The target is a DUF1798 family protein from Bacillaceae.

Target sequence: MTEDEQKKLHLQTNKLKELNNEAYGYFKLYSEGEKAADFIETVKPFADQVKEELDEWKPLALEWIKWKKPPYLHPEQIDQMAENFEILSVTCFQKDTKRKKLTERYKSIEYTLSLILQP

Starting nanobody, numbered sequentially rather than by an antibody scheme: EVQLLESGGGLVQPGGSLRLSCAASGRTDDTMVLAWFRQAPGKERELVSEIDIGGFTYYADSVKGRFTISRDNSKNTLYLQMNSLKPEDTAVYYCNALTYPDSEITLYWGQGTLVTVSS

Every structure and outcome here came from computational prediction, and none was measured in an assay.

The first round changed the nanobody's tyrosine 58 to glutamine, in CDR2, and predicted binding was greatly reduced. Tyr58 had rested against the target's His74, whereas the variant could not be placed reliably on the target. Glutamine is flexible and has no ring, so a flat aromatic surface probably mattered here. The starting design remained the parent, the best design so far and the basis for the next round.

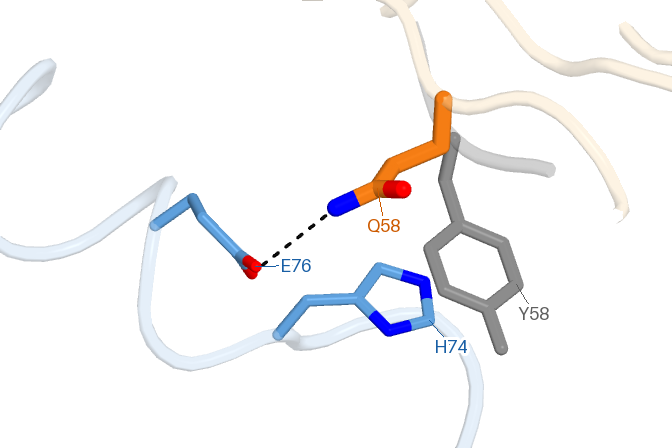
Tyrosine 58 to glutamine near His74 and Glu76, with the old side chain in gray, the new one in orange and target residues in blue. The close-ups each come from a single predicted structure, whose polar contacts are dashed; the text goes by what most predictions agree on, which may be fewer bonds.

Round two combined aspartate 52 to tyrosine, phenylalanine 56 to lysine and leucine 98 to phenylalanine, a set predicted to be very harmful. In the parent, Asp52 hydrogen-bonded to the target's Tyr111, Phe56 lay across its His74, Glu76, Gln77 and Gln80, and Leu98 touched its Tyr72. With no dependable model of the new complex, neither the added rings nor the new charge could be singled out.

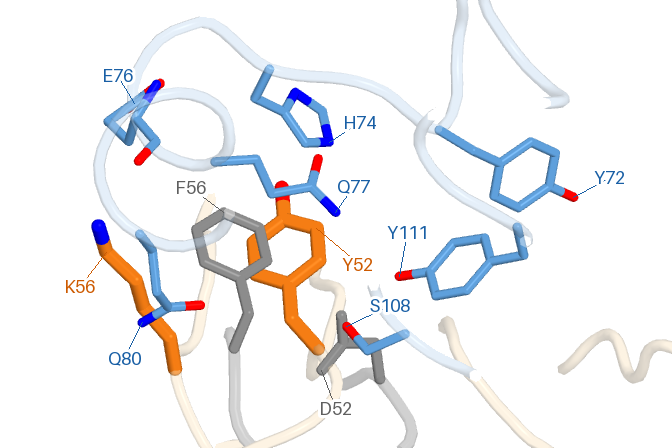
Phenylalanine 56 to lysine and aspartate 52 to tyrosine, overlaid on the parent's pose near target His74, Gln77 and Tyr111.

Next came aspartate 52 to threonine, glycine 54 to threonine and leucine 107 to aspartate. This variant badly underperformed in silico, and its binding position was uncertain. Gly54 had only grazed the target's Ser108, while Leu107 had leaned on its Tyr72. Putting a charge beside that ring may have been costly, as may either threonine.

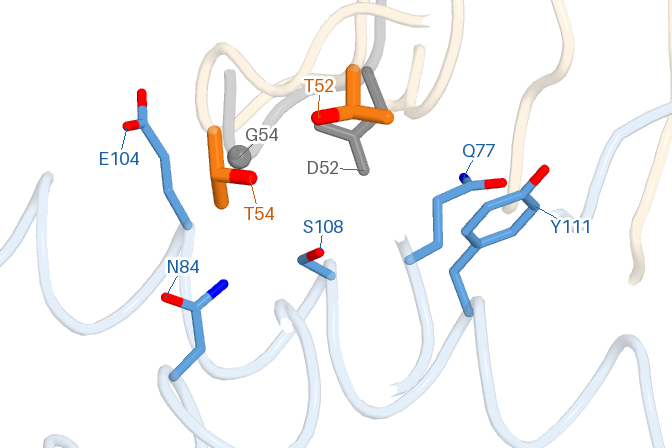
Aspartate 52 to threonine and glycine 54 to threonine, with target Gln77, Ser108 and Tyr111.

In round four, glutamate 50 to phenylalanine, aspartate 52 to tryptophan and glycine 54 to threonine gave what was expected to be a much weaker binder. No convincing pose emerged. Large rings had replaced the acids that hydrogen-bonded to the target's His74 and Tyr111, so lost polar pairing and crowding were both plausible causes.

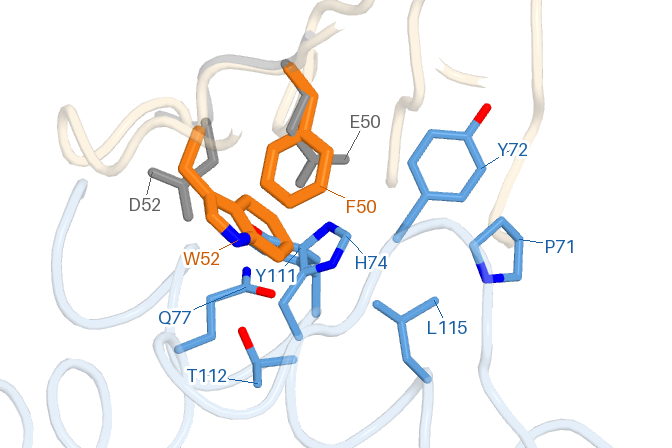
Aspartate 52 to tryptophan and glutamate 50 to phenylalanine, overlaid on the parent's pose near target Tyr72, His74 and Tyr111.

Round five tested glycine 54 to tyrosine alone, and it was predicted to be harmful. The ring reached the target's Gln80 and Ser108, and the nanobody's Asp30 gained a salt bridge to target Lys107. However, Asp52 lost its hydrogen bond and packing with target Tyr111, and Val33 left target Tyr72. The bulky ring appeared to make its contacts at the expense of existing ones.

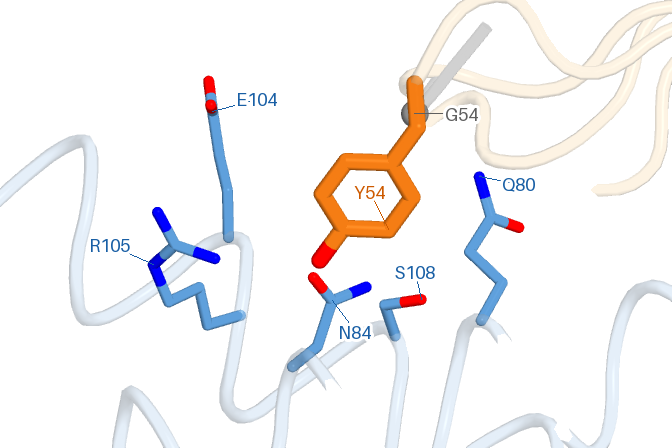
Glycine 54 to tyrosine near target Gln80, Asn84 and Ser108, with the parent overlaid on the new pose.

With leucine 107 to glutamine, in CDR3, predicted binding was reduced. The glutamine stayed against the target's Tyr72 and added a hydrogen bond to it, while the nanobody's Leu98 reached target Tyr111. Yet the same Asp52 and Val33 contacts disappeared as in round five. The new polar bond apparently did not compensate for those losses.

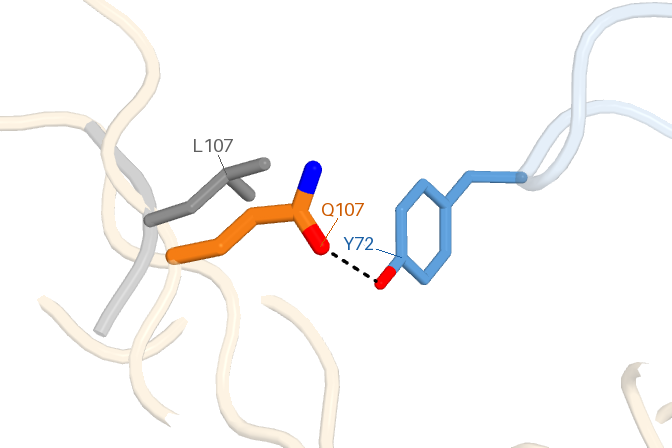
Leucine 107 to glutamine beside target Tyr72.

Round seven brought methionine 32 to glutamine, phenylalanine 56 to tryptophan and serine 103 to aspartate, and the variant fell far short of the parent in silico. Met32 had covered the target's Lys107 and Tyr111, while Ser103 had no consistent partner. A more polar residue at 32 or a larger ring at 56 might have disturbed the fit, but the pose was too uncertain to tell.

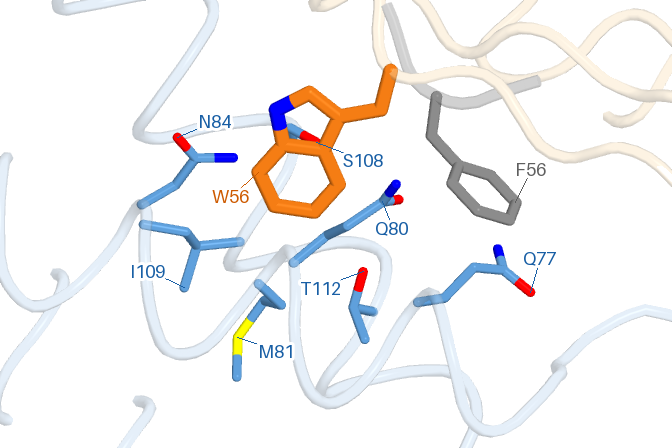
Phenylalanine 56 to tryptophan among target Gln77, Gln80 and Asn84.

Asparagine 96 to tyrosine, leucine 98 to tyrosine and tyrosine 100 to histidine, all in CDR3, were together predicted to be very harmful. Asn96 had hydrogen-bonded to the target's Tyr72, which Leu98 also touched, and Tyr100 had hydrogen-bonded to its Lys17, Glu110 and Ser114. The new rings may have crowded Tyr72, though no trustworthy pose was available to show it.

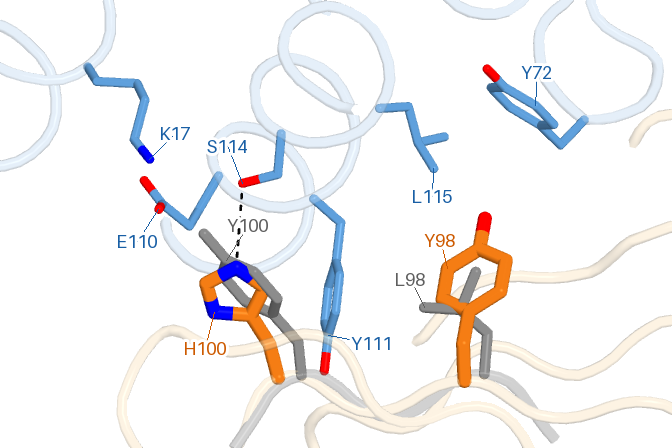
Tyrosine 100 to histidine and leucine 98 to tyrosine, with target Tyr72, Glu110, Tyr111 and Ser114.

Round nine changed glycine 54 to leucine, which was predicted to be helpful. Where glycine had offered almost nothing, leucine nestled among the target's Asn84, Glu104, Arg105 and Ser108. Polar side chains like these still have carbon stems for a hydrophobic group to rest on. Some packing by the nanobody's Val33, Asp52 and Phe56 was lost but, unlike with tyrosine, the hydrogen bond from Asp52 to target Tyr111 survived. Leucine seemed to fill the space with less disruption, and this variant became the parent.

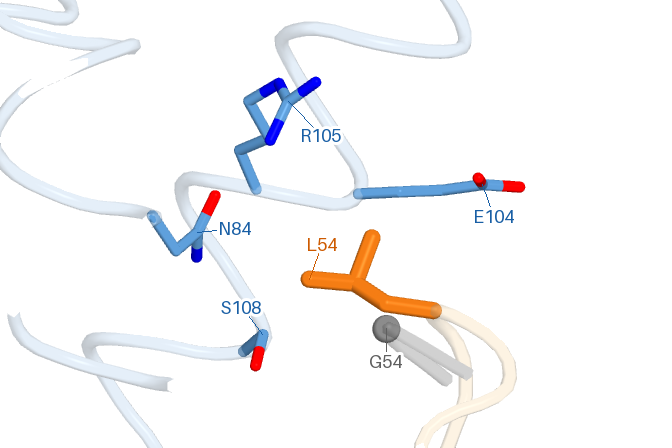
Glycine 54 to leucine among target Asn84, Glu104, Arg105 and Ser108.

Round ten made the nanobody substitutions leucine 54 to tyrosine, glutamate 104 to asparagine and isoleucine 105 to leucine. Predicted binding was sharply reduced. Tyr54 hydrogen-bonded to the backbone of target Glu104 and Arg105, Asn104 lost glutamate's faint touch on target Gln118, and Leu105 kept isoleucine's partners. These contacts did not explain so large a drop.

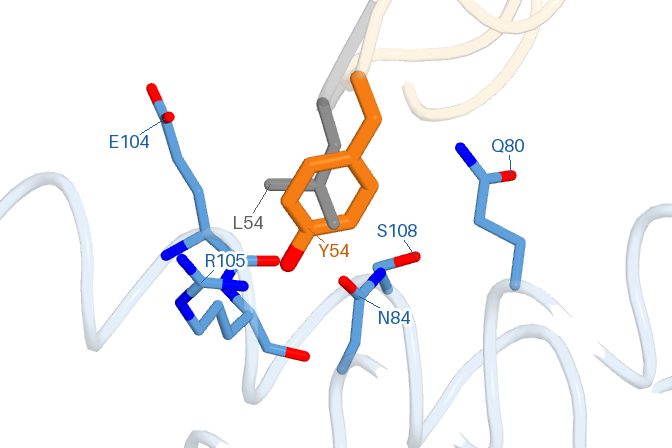
Leucine 54 to tyrosine near target Asn84, Glu104, Arg105 and Ser108.

The combination of glutamate 50 to leucine, isoleucine 53 to tryptophan and serine 103 to glycine was expected to be a far weaker binder. It settled into no clear pose. Leucine could not reproduce Glu50's hydrogen bonds to target His74 and Gln77, and tryptophan may have been too large where Ile53 met target Glu104. Glycine might also have loosened the backbone that bonded to target Gln118.

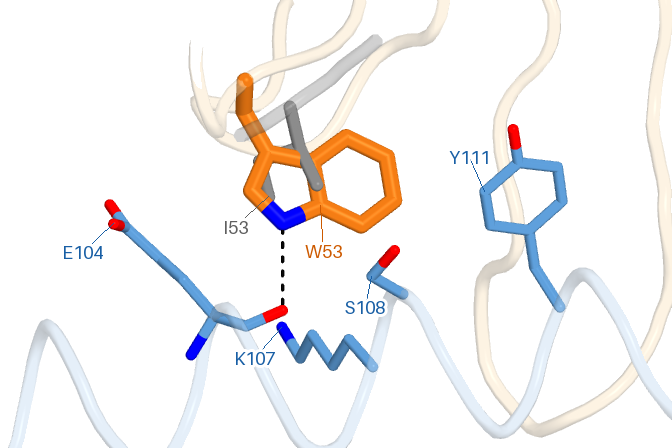
Isoleucine 53 to tryptophan near target Glu104, Lys107, Ser108 and Tyr111.

In round twelve, tyrosine 100 to leucine outperformed the parent in silico. Leucine gave up the hydrogen bonds to target Glu110 and Ser114 but still lay against Glu110 and Tyr111. Elsewhere, the nanobody's Asp52 regained its packing on target Tyr111, Ile53 reached target Lys107, and the Ile105 backbone bonded to target Gln118. The smaller side chain may have let the loops seat better, outweighing hydrogen bonds that water could readily replace. Leu100 was carried forward.

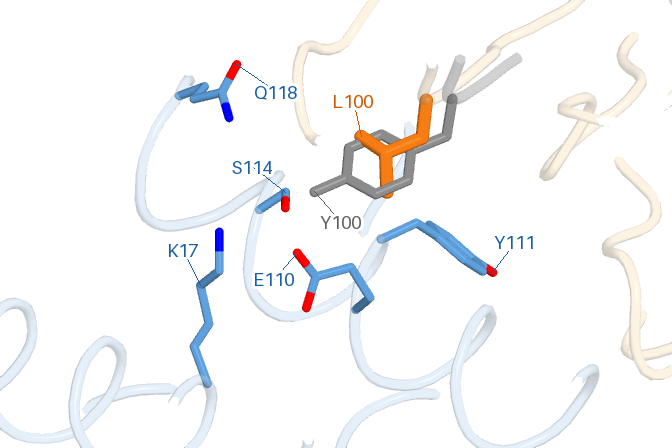
Tyrosine 100 to leucine beside target Glu110, Tyr111 and Ser114.

Threonine 31 to isoleucine, aspartate 52 to asparagine and proline 101 to isoleucine followed, and predicted binding was improved. Neither isoleucine made steady contact, and Asn52 engaged target Tyr111 just as aspartate had. The nanobody's Leu47 gained target Pro71 and its Ser103 bonded to target Lys17, while Ile105 left target Gln118. Removing a charge or reshaping a loop could have helped, but no single substitution could be credited. All three entered the parent.

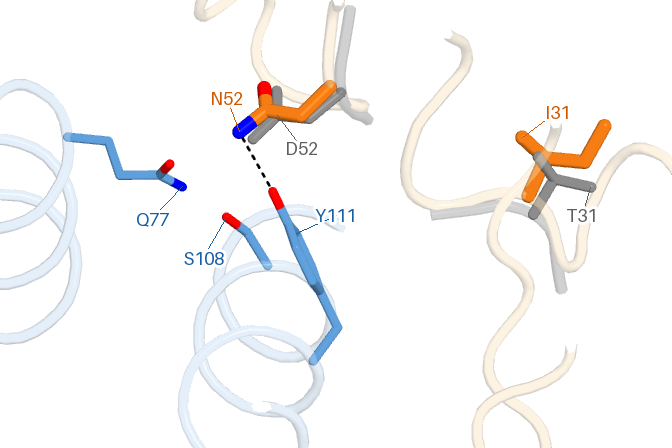
Aspartate 52 to asparagine and threonine 31 to isoleucine, with target Gln77, Ser108 and Tyr111.

Round fourteen, threonine 106 to tyrosine, was predicted to be harmless but brought no clear gain. Neither side chain engaged the target, which probably explained the tolerance. The parent kept its threonine.

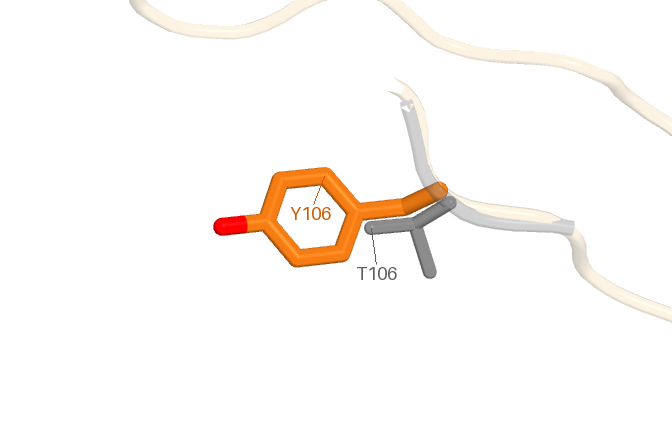
Threonine 106 to tyrosine, with no target residue close enough to be drawn.

Round fifteen joined leucine 54 to arginine, phenylalanine 56 to tyrosine and leucine 100 to isoleucine, and the result heavily underperformed in silico. Arg54 placed a positive charge near the target's Arg105, a likely repulsion, and lost leucine's contacts with Asn84 and Glu104. Tyr56 hydrogen-bonded to target Glu76 but no longer covered His74 or Gln80. Ile100 kept leucine's partners, making the CDR2 substitutions the likelier causes.

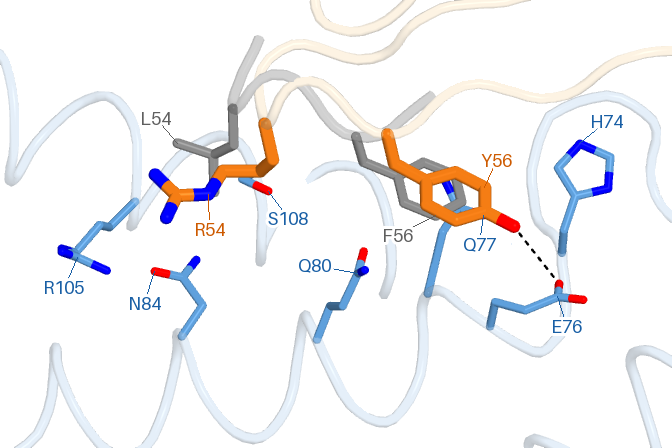
Phenylalanine 56 to tyrosine and leucine 54 to arginine, near target His74, Glu76, Gln80 and Arg105.

With valine 33 to leucine, leucine 54 to tyrosine and leucine 100 to methionine, predicted binding was greatly reduced. Met100 preserved leucine's contacts, but Leu33 lost valine's hold on target Tyr111. Tyr54 shifted toward that ring and bonded to the backbone of target Ser108, while the nanobody's Asn52 lost Tyr111 entirely. This echoed round five, although the tyrosine could not be blamed alone.

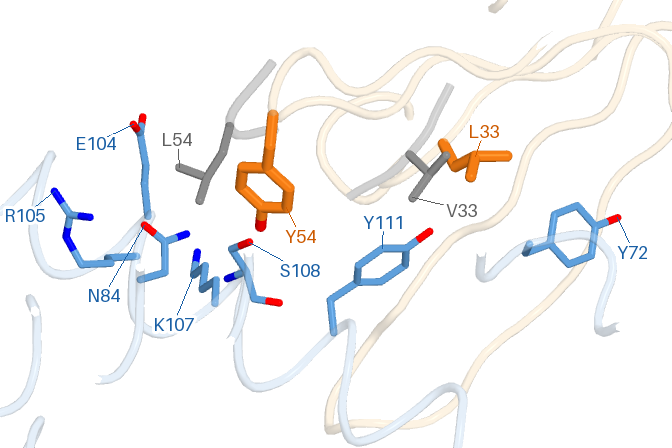
Leucine 54 to tyrosine and valine 33 to leucine, near target Tyr72, Ser108 and Tyr111.

Round seventeen introduced valine 33 to isoleucine, asparagine 52 to aspartate and serine 103 to asparagine. Predicted binding was essentially unchanged. Ile33 still touched target Tyr72 and Tyr111, Asp52 kept the hydrogen bond to Tyr111, and Asn103 bonded to target Lys17, though no longer to Glu110. These conservative substitutions seemed to preserve the fit, and the parent was retained.

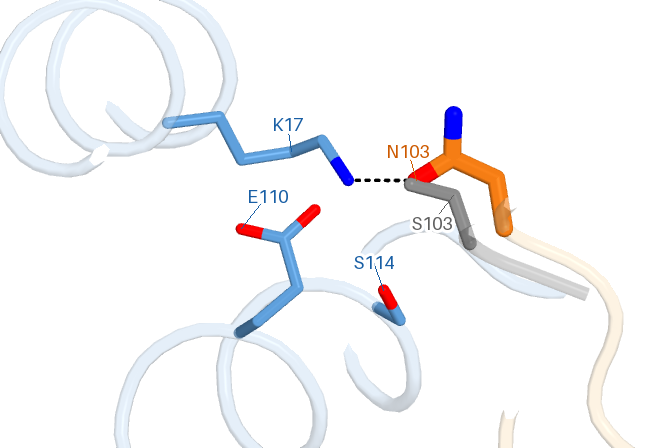
Serine 103 to asparagine near target Lys17, Glu110 and Ser114.

The best design overall came from round thirteen and carried Ile31, Asn52, Leu54, Leu100 and Ile101. Its interface was confidently modelled, and it was expected to be a much stronger binder than the starting nanobody.

Final sequence: EVQLLESGGGLVQPGGSLRLSCAASGRTDDIMVLAWFRQAPGKERELVSEINILGFTYYADSVKGRFTISRDNSKNTLYLQMNSLKPEDTAVYYCNALTLIDSEITLYWGQGTLVTVSS

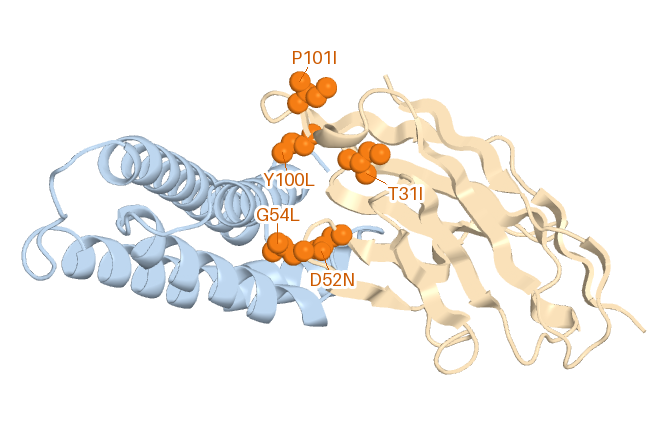
The final complex, with the target in pale blue, the nanobody in pale orange and the side chains that differ from the start as orange spheres.

The predictions favored a binder built around the target's Tyr72 and Tyr111. Tyr72, in a loop, was held by the nanobody's hydrophobic Val33, Phe37, Leu98 and Leu107 and a hydrogen bond from Asn96. Tyr111, on a helix, was met by Met32, Val33 and Leu100, with asparagine or aspartate at 52 supplying a hydrogen bond. Beside the target's His74, the favored arrangement was a polar Glu50 with aromatic Phe56 and Tyr58. The clearest predicted gains came from leucine at 54 and at 100, both resting on largely polar helical surfaces.

The predictions argued against tyrosine at 54 and glutamine at 58 or 107. Less certainly, because these were tried only in combinations, they also disfavored a positive charge near target Arg105 and large rings at 50, 52 or 53. Well-fitted side chains that preserved the hold on Tyr111 generally fared better than those that merely added a hydrogen bond.